# Minibinder design against a Poribacteria cold shock domain protein

The target is a cold shock domain-containing protein from Poribacteria bacterium.

Target sequence: MIEKKISHLLRRTQGQIKWFDENKGYGFIISEEHYHREIFVHKSQIMDDSISLKPCQKVKFDIRQTNKGLSAVNVVPIKEWE

Starting binder sequence: SIAEEAAQKFYDKYKDRILNSPDPREALDALFDDFLRFLEENGIEGEELEEAIMLMGGDMNEMVEIRRRAEAAAAQ

This is the structural model for those sequences.
Amino acid sequence: MIEKKISHLLRRTQGQIKWFDENKGYGFIISEEHYHREIFVHKSQIMDDSISLKPCQKVKFDIRQTNKGLSAVNVVPIKEWE
Amino acid sequence: SIAEEAAQKFYDKYKDRILNSPDPREALDALFDDFLRFLEENGIEGEELEEAIMLMGGDMNEMVEIRRRAEAAAAQ
């Protein structure tokens, strides 16, 4: 079960923060795998609350499909950042 | 639901600004602020608030994608 969650995370969509407004609690991610689509993300889906989300921060995330569009969920930073 | 009706209302109100502005960021901010204020005024909080935000996020994502496609077509 735990390995299944980890395996899912390792196959997740990758991208980078386009912008994130910490005061309003939302922003957009540029996805590497969706023709560089900009995908909405809310702070409730950011799984590491100790790291400030800055433009160009590389992230992994899942896509939540709604009846109106896509949202990023389970967002984690990629820790190999320089 | 109140959140779904509000999402449609604010989508219609801001759609043209978001799709057509030189920089849609201000219009996206206005939409998000308007939507959050409406939810607060109607007592929506907790998990219901988070679901409503994700619903509006889907609308914002759609508007941004329509704009991206329009910009790509115009560049040809």
């Amino acid at each position: 079960m735990i390995e299944k969650k980890i395996s899912h995370l390792l196959r997740r969509t990758q991208g980078q923060i386009k912008w994130f407004d910490e005061n309003k609690g939302y922003g957009f991610i540029i996805s590497e795998e969706h023709y560089h689509r900009e995908i909405f993300v809310h702070k409730s889906q950011i799984m590491d609350d100790s790291i400030s989300l800055k433009p160009c921060q590389k992230v992994k995330f899942d896509i939540r499909q709604t009846n109106k569009g896509l949202s990023a969920v389970n967002v984690v930073p990629i820790k190999e950042w320089e | 639901s109140i959140a779904e009706e509000a999402a449609q209302k604010f989508y219609d109100k801001y759609k043209d600004r978001i799709l057509n502005s030189p920089d849609p960021r201000e219009a996206l901010d206005a939409l998000f602020d308007d939507f959050l204020r409406f939810l607060e005024e109607n007592g929506i909080e907790g998990e219901e608030l988070e679901e409503a935000i994700m619903l509006m996020g889907g609308d914002m994502n759609e508007m941004v994608e329509i704009r991206r496609r329009a910009e790509a077509a115009a560049a040809q």

All structures and binding effects described here are predicted by computation, and none has been measured in the lab.

## 1. Position 32

Swapping the binder's phenylalanine 32 to alanine gives a mutant that scores far below the parent, which is the starting design. Phe32, on helix 2, rests against the target's Tyr26, Phe40 and His42, and with alanine no reliable complex is predicted. A methyl group probably cannot cover this aromatic patch as a ring does.

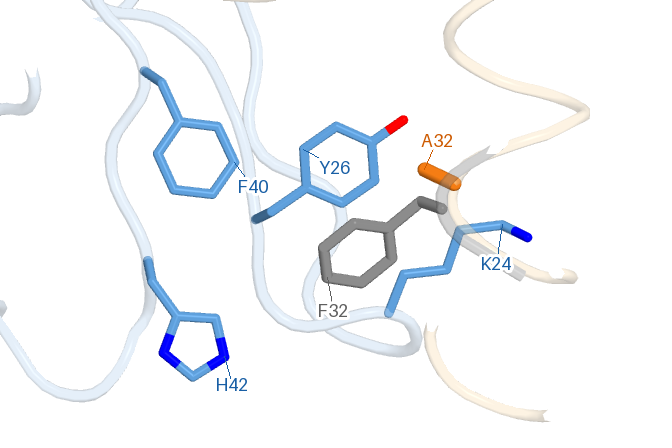
Phenylalanine 32 to alanine, overlaid on the parent's pose, with the old side chain gray, the new one orange and target Lys24, Tyr26, Phe40 and His42 blue. In every panel, a dashed line is a polar contact in that particular model; the text goes by what most predictions agree on, which may be fewer bonds.

## 2. Positions 57, 58 and 62

This mutant swaps glycine 57 to glutamate, glycine 58 to tyrosine and glutamate 62 to tryptophan, and predicted affinity decreases sharply. All three sit on helix 3 and only graze the target: Gly57 at Phe40 and Ser71, Gly58 at Thr66, Lys68, Gly69 and Ser71, and Glu62 at Lys68. The mutant's placement is uncertain. Added bulk may hold the helix away, though no single swap can be blamed.

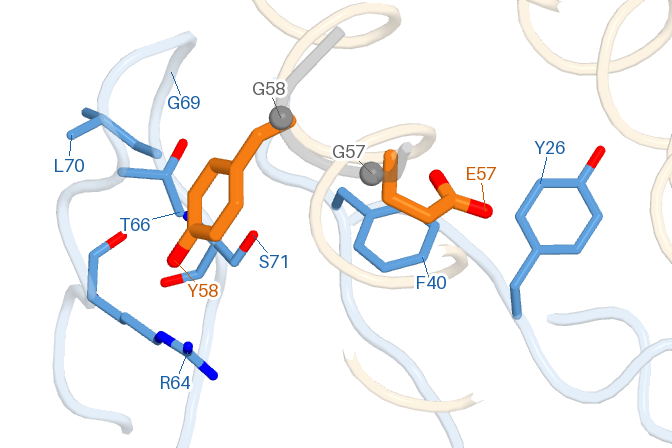
Glycine 57 to glutamate and glycine 58 to tyrosine, overlaid on the parent's pose near target Phe40, Thr66, Gly69 and Ser71.

## 3. Position 53

With isoleucine 53 swapped to alanine, the design scores far below the parent. Ile53, on helix 3, shares the target's Phe40 and His42 with the binder's Phe32. The mutant has no dependable binding pose, suggesting that isoleucine's particular shape matters against these rings.

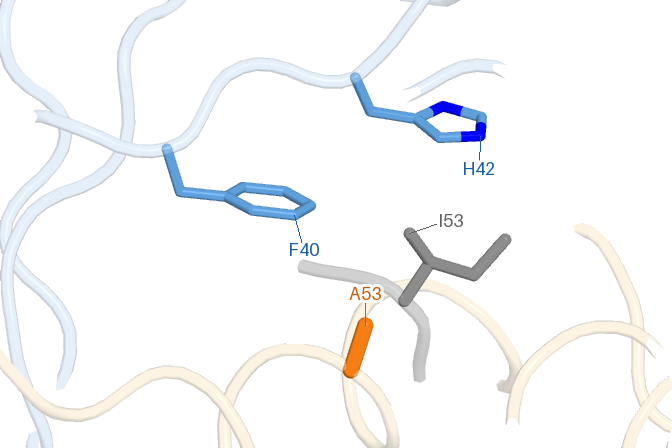
Isoleucine 53 to alanine, overlaid on the parent's pose beside target Phe40 and His42.

## 4. Position 60

Swapping methionine 60 to arginine greatly decreases predicted affinity. Met60 lies on helix 3 against the target's Tyr26 and Phe40, whereas the mutant cannot be docked with confidence. Methionine's flexible, nonpolar chain suits aromatic faces, and burying a polar end there is likely costly.

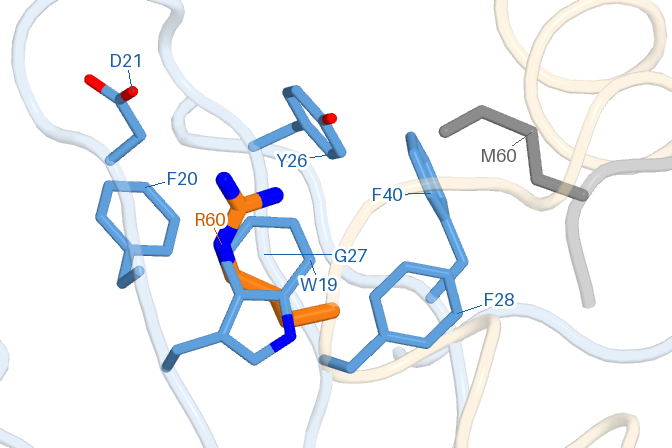
Methionine 60 to arginine, overlaid on the parent's pose near target Trp19, Tyr26, Phe28 and Phe40.

## 5. Position 68

The swap of arginine 68 to aspartate scores below the parent. Late in helix 3, Arg68 hydrogen bonds to the backbone of the target's Tyr35. Aspartate is short and cannot donate such a bond, which may be why the predicted complex becomes unreliable.

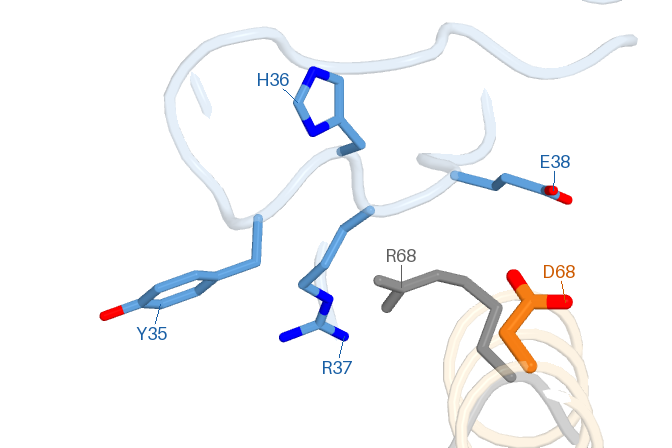
Arginine 68 to aspartate, overlaid on the parent's pose near target Tyr35, His36, Arg37 and Glu38.

## 6. Position 68

When arginine 68 is swapped to leucine, predicted affinity decreases steeply, and again no clear pose emerges. Leucine cannot donate to the target's Tyr35 backbone either, so the missing bond is a plausible shared cause. The contacts do not explain why leucine fares worse than aspartate.

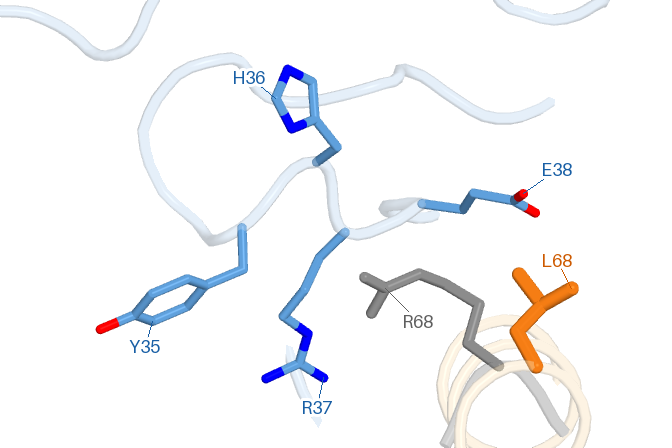
Arginine 68 to leucine, overlaid on the parent's pose near target Tyr35, His36, Arg37 and Glu38.

## 7. Position 53

Swapping isoleucine 53 to leucine puts the mutant's score far below the parent's. Leucine matches isoleucine in size and oiliness but branches one carbon farther out, and the mutant has no convincing pose. The fit against the target's Phe40 and His42 seems to require more than the right volume.

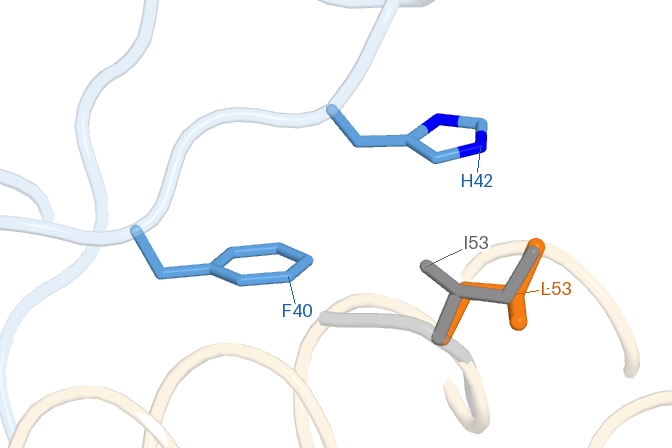
Isoleucine 53 to leucine, overlaid on the parent's pose beside target Phe40 and His42.

## 8. Position 60

The swap of methionine 60 to glutamine brings a large decrease in predicted affinity. Glutamine is about as long as methionine, yet the modelled complex is uncertain. Its amide needs hydrogen bond partners, which the ring faces of the target's Tyr26 and Phe40 probably supply poorly.

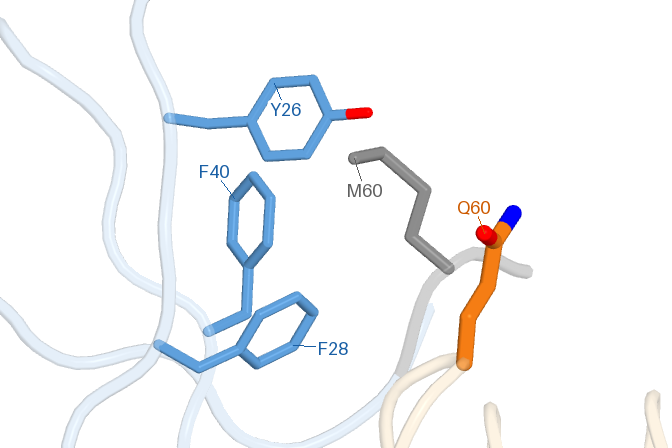
Methionine 60 to glutamine, with target Tyr26, Phe28 and Phe40.

## 9. Position 53

With isoleucine 53 swapped to phenylalanine, the mutant scores far below the parent. No trustworthy arrangement replaces the packing on the target's Phe40 and His42. Smaller, equal-sized and larger side chains all lose here, which points to a closely fitted site.

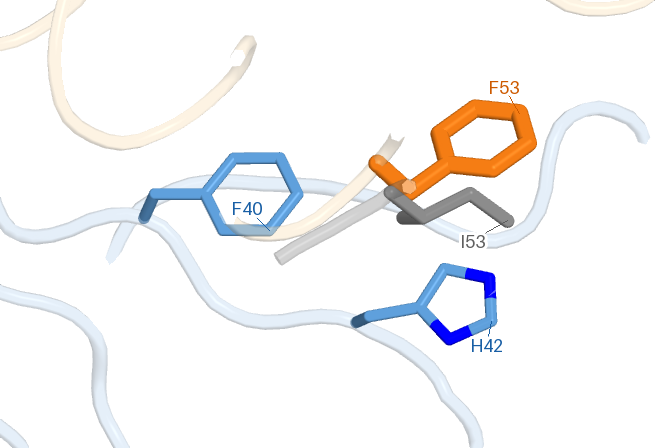
Isoleucine 53 to phenylalanine, overlaid on the parent's pose beside target Phe40 and His42.

## 10. Position 57

Swapping glycine 57 to tryptophan decreases predicted affinity by a wide margin. Gly57 only brushes the target's Phe40 and Ser71, but the mutant finds no settled pose. A light contact at a glycine may mean that the backbone is already too close to admit a large side chain.

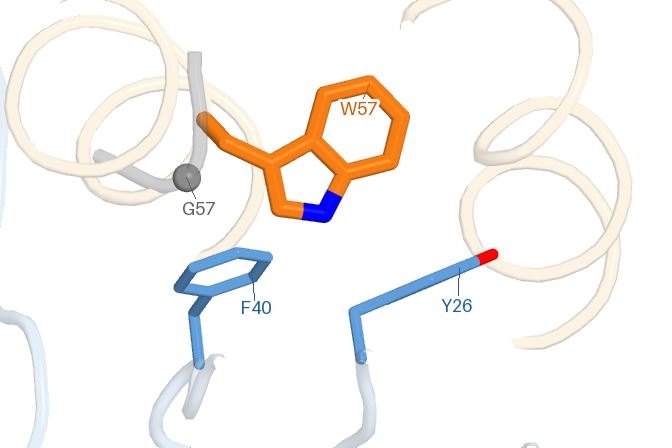
Glycine 57 to tryptophan, overlaid on the parent's pose near target Tyr26 and Phe40.

## 11. Position 38

The swap of the binder's phenylalanine 38 to tyrosine scores far above the parent, and this mutant becomes the new parent. Neither residue at this helix 2 position keeps a steady contact with the target. Elsewhere, the binder's Tyr11 now leans on the target's Lys68, the Gly58 backbone hydrogen bonds to the target's Ser71, and Asn61 hydrogen bonds to the target's Arg37. The added hydroxyl may adjust how the helices sit together, but the contacts do not reveal how.

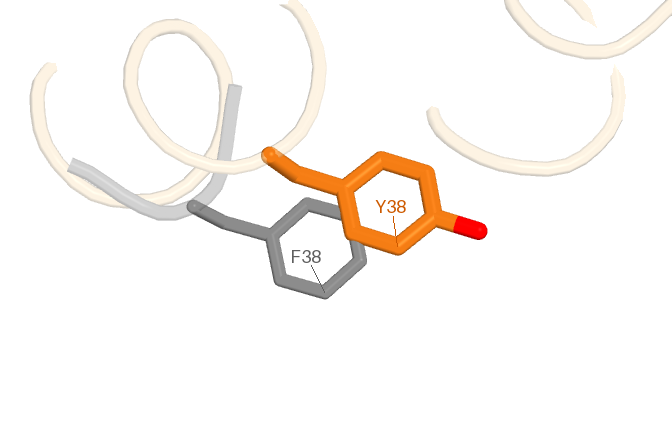
Phenylalanine 38 to tyrosine, with no target residue near enough to draw.

## 12. Position 54

When methionine 54 is swapped to isoleucine, predicted affinity increases, and the swap is carried forward. In the parent, this helix 3 residue touches the target's Gln45 and Ser71. Isoleucine touches Gln45, Arg64 and Val73 and keeps the bond from its own backbone to Ser71. Its compact, branched shape may nest better against the valine and the arginine's hydrocarbon stem.

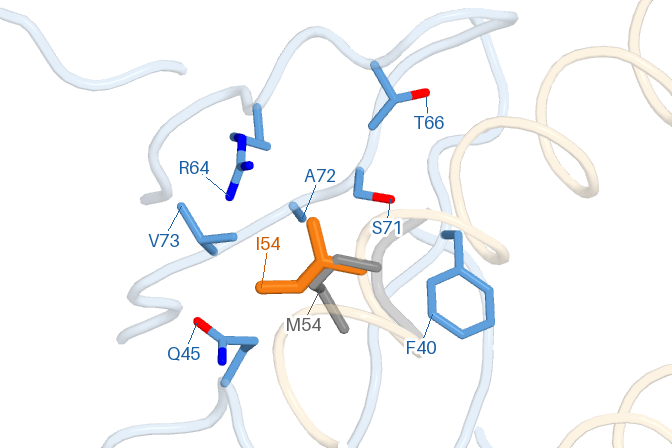
Methionine 54 to isoleucine, with target Gln45, Arg64, Ser71 and Val73.

## 13. Position 62

Swapping glutamate 62 to phenylalanine gives a score far below the parent's. Glu62 lies against the target's Lys68, and with phenylalanine the binder's position becomes doubtful. An acidic side chain probably suits this positive loop residue better than a bulky ring, although the parent shows no salt bridge between them.

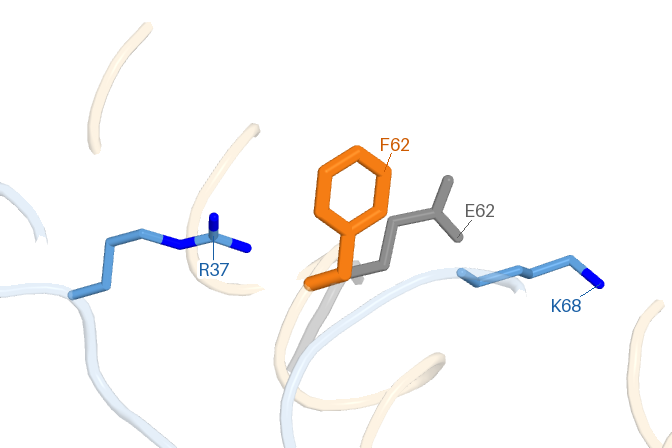
Glutamate 62 to phenylalanine, overlaid on the parent's pose near target Arg37 and Lys68.

## 14. Positions 10, 59 and 61

This mutant swaps phenylalanine 10 to leucine, aspartate 59 to asparagine and asparagine 61 to glutamine, and predicted affinity increases. All three pass into the new parent. Position 10, on helix 1, has no lasting target contact before or after, and Asn59 rests on the target's Lys68 as Asp59 does. Gln61 keeps the bonds to the target's Glu38 and Leu70 backbones and the packing on Leu70, while trading a hydrogen bond to Arg37 for contact with Ile39.

The binder's Arg68 also regains its bond to the target's Tyr35 backbone, though it and Arg69 now sit near the like-charged target Arg37. Glutamine's extra reach may help, but the three swaps cannot be credited separately.

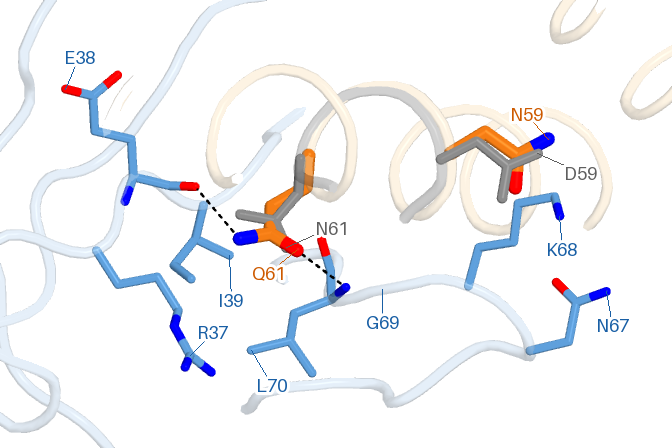
Aspartate 59 to asparagine and asparagine 61 to glutamine, with target Arg37, Glu38, Ile39, Lys68 and Leu70.

## 15. Position 29

With aspartate 29 swapped to isoleucine, predicted affinity decreases greatly. Asp29, on helix 2, touches the target's Lys24 and hydrogen bonds to Tyr26 through both side chain and backbone. Isoleucine keeps only the backbone bond. The binder's Leu55 gains contact with the target's Thr66, but Gly58 loses its bond to Ser71. Aspartate's short polar reach appears to be worth its closeness to the target's like-charged Asp21.

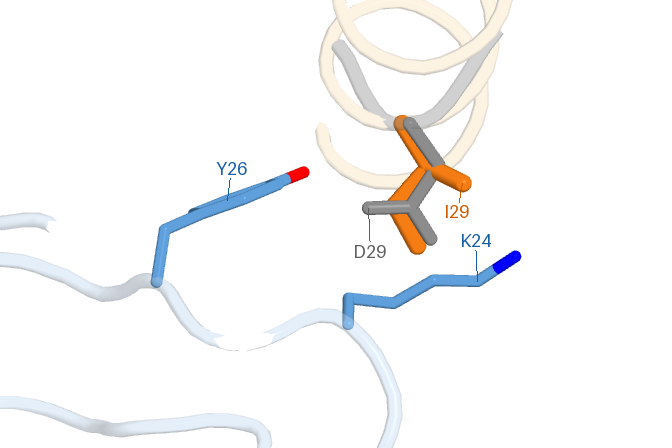
Aspartate 29 to isoleucine, with target Lys24 and Tyr26.

## 16. Positions 11, 29 and 60

This mutant swaps tyrosine 11 to alanine, aspartate 29 to glutamate and methionine 60 to isoleucine, and it scores far below the parent. Ala11 gives up the contact with the target's Lys68. Glu29 forms a salt bridge with the target's Lys24 but loses the side-chain bond to Tyr26. Ile60 stays on the target's Phe40 and shifts from Tyr26 to Phe28.

The binder's Glu4, Gln8 and Leu55 pick up contacts with the target's Asn67, Lys68 and Thr66, respectively, while Gly58 loses its bond to Ser71. A looser hold on Tyr26 could contribute, but the swaps' effects are entangled.

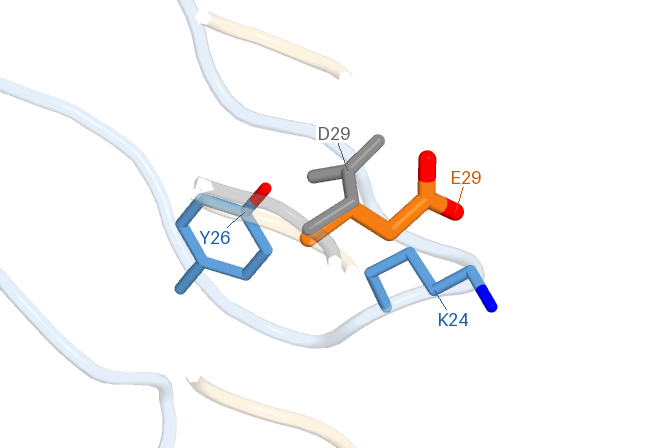
Aspartate 29 to glutamate, with target Lys24 and Tyr26.

## 17. Position 65

The swap of glutamate 65 to proline sharply decreases predicted affinity. Glu65 lies against the target's Arg37, while proline makes no steady contact. The binder's Arg68 loses its bond to the target's Tyr35 backbone and Tyr11 leaves Lys68, although Leu55 reaches Thr66. Proline lacks the backbone NH that a helix relies on, so it probably distorts helix 3 as well as removing a useful negative charge.

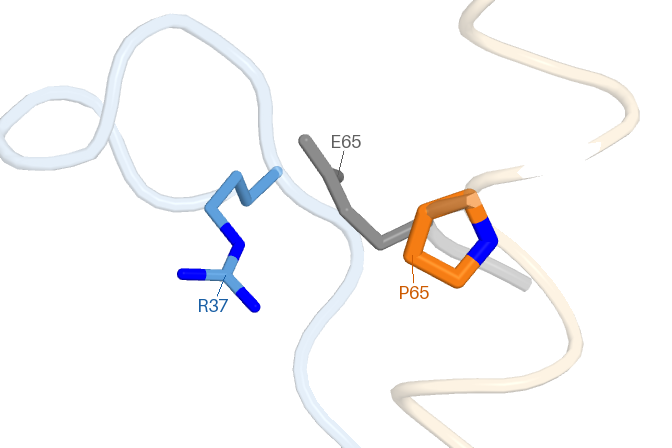
Glutamate 65 to proline, with target Arg37.

## 18. Position 54

Swapping isoleucine 54 to tryptophan yields a mutant that scores far below the parent. Tryptophan keeps the contacts with the target's Arg64 and Val73 and the backbone bond to Ser71, and adds Thr66. However, the binder's Glu51 loses its salt bridge with Arg64. The large ring may displace that arginine, costing more than the extra packing returns.

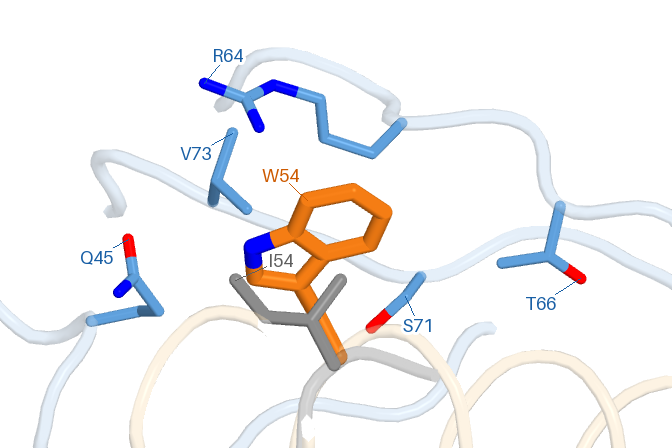
Isoleucine 54 to tryptophan, with target Gln45, Arg64, Thr66, Ser71 and Val73.

## What the target wants

The best design is mutant 14, which carries Leu10, Tyr38, Ile54, Asn59 and Gln61. It scores far above the starting design, and its interface is predicted with confidence.

Final binder sequence: SIAEEAAQKLYDKYKDRILNSPDPREALDALFDDFLRYLEENGIEGEELEEAIILMGGNMQEMVEIRRRAEAAAAQ

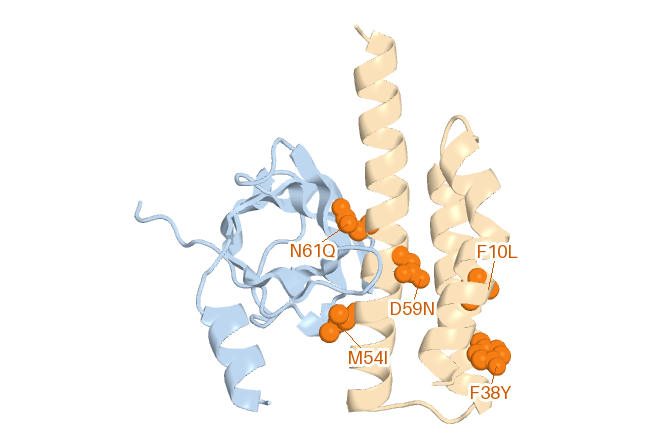
The final complex, with the target pale blue, the binder pale orange and side chains that differ from the start as orange spheres.

The predictions favor closely fitted nonpolar side chains over the target's Tyr26, Phe40 and His42: a ring at binder position 32, isoleucine at 53 and methionine at 60. Position 54 does best with isoleucine against the target's Arg64 and Val73. Glycines at 57 and 58 appear to let helix 3 lie close, and tyrosine at 38 helps without steadily touching the target.

Around this core, the models favor polar groups with the right reach: Asp29 for the target's Tyr26, Arg68 for the Tyr35 backbone, and an amide at 61 for the Glu38 and Leu70 backbones. Glu62 and Glu65 suit the target's Lys68 and Arg37. The binder's Arg25, Asp33 and Glu51 form salt bridges with the target's Asp21, Lys24 and Arg64, though none of the three is tested by a swap.

The predictions disfavor polar side chains at 60, reshaping 53, large rings at 54, 57 or 62, and proline at 65. Added contacts do not by themselves raise predicted affinity, particularly when an existing hydrogen bond or salt bridge is lost in exchange.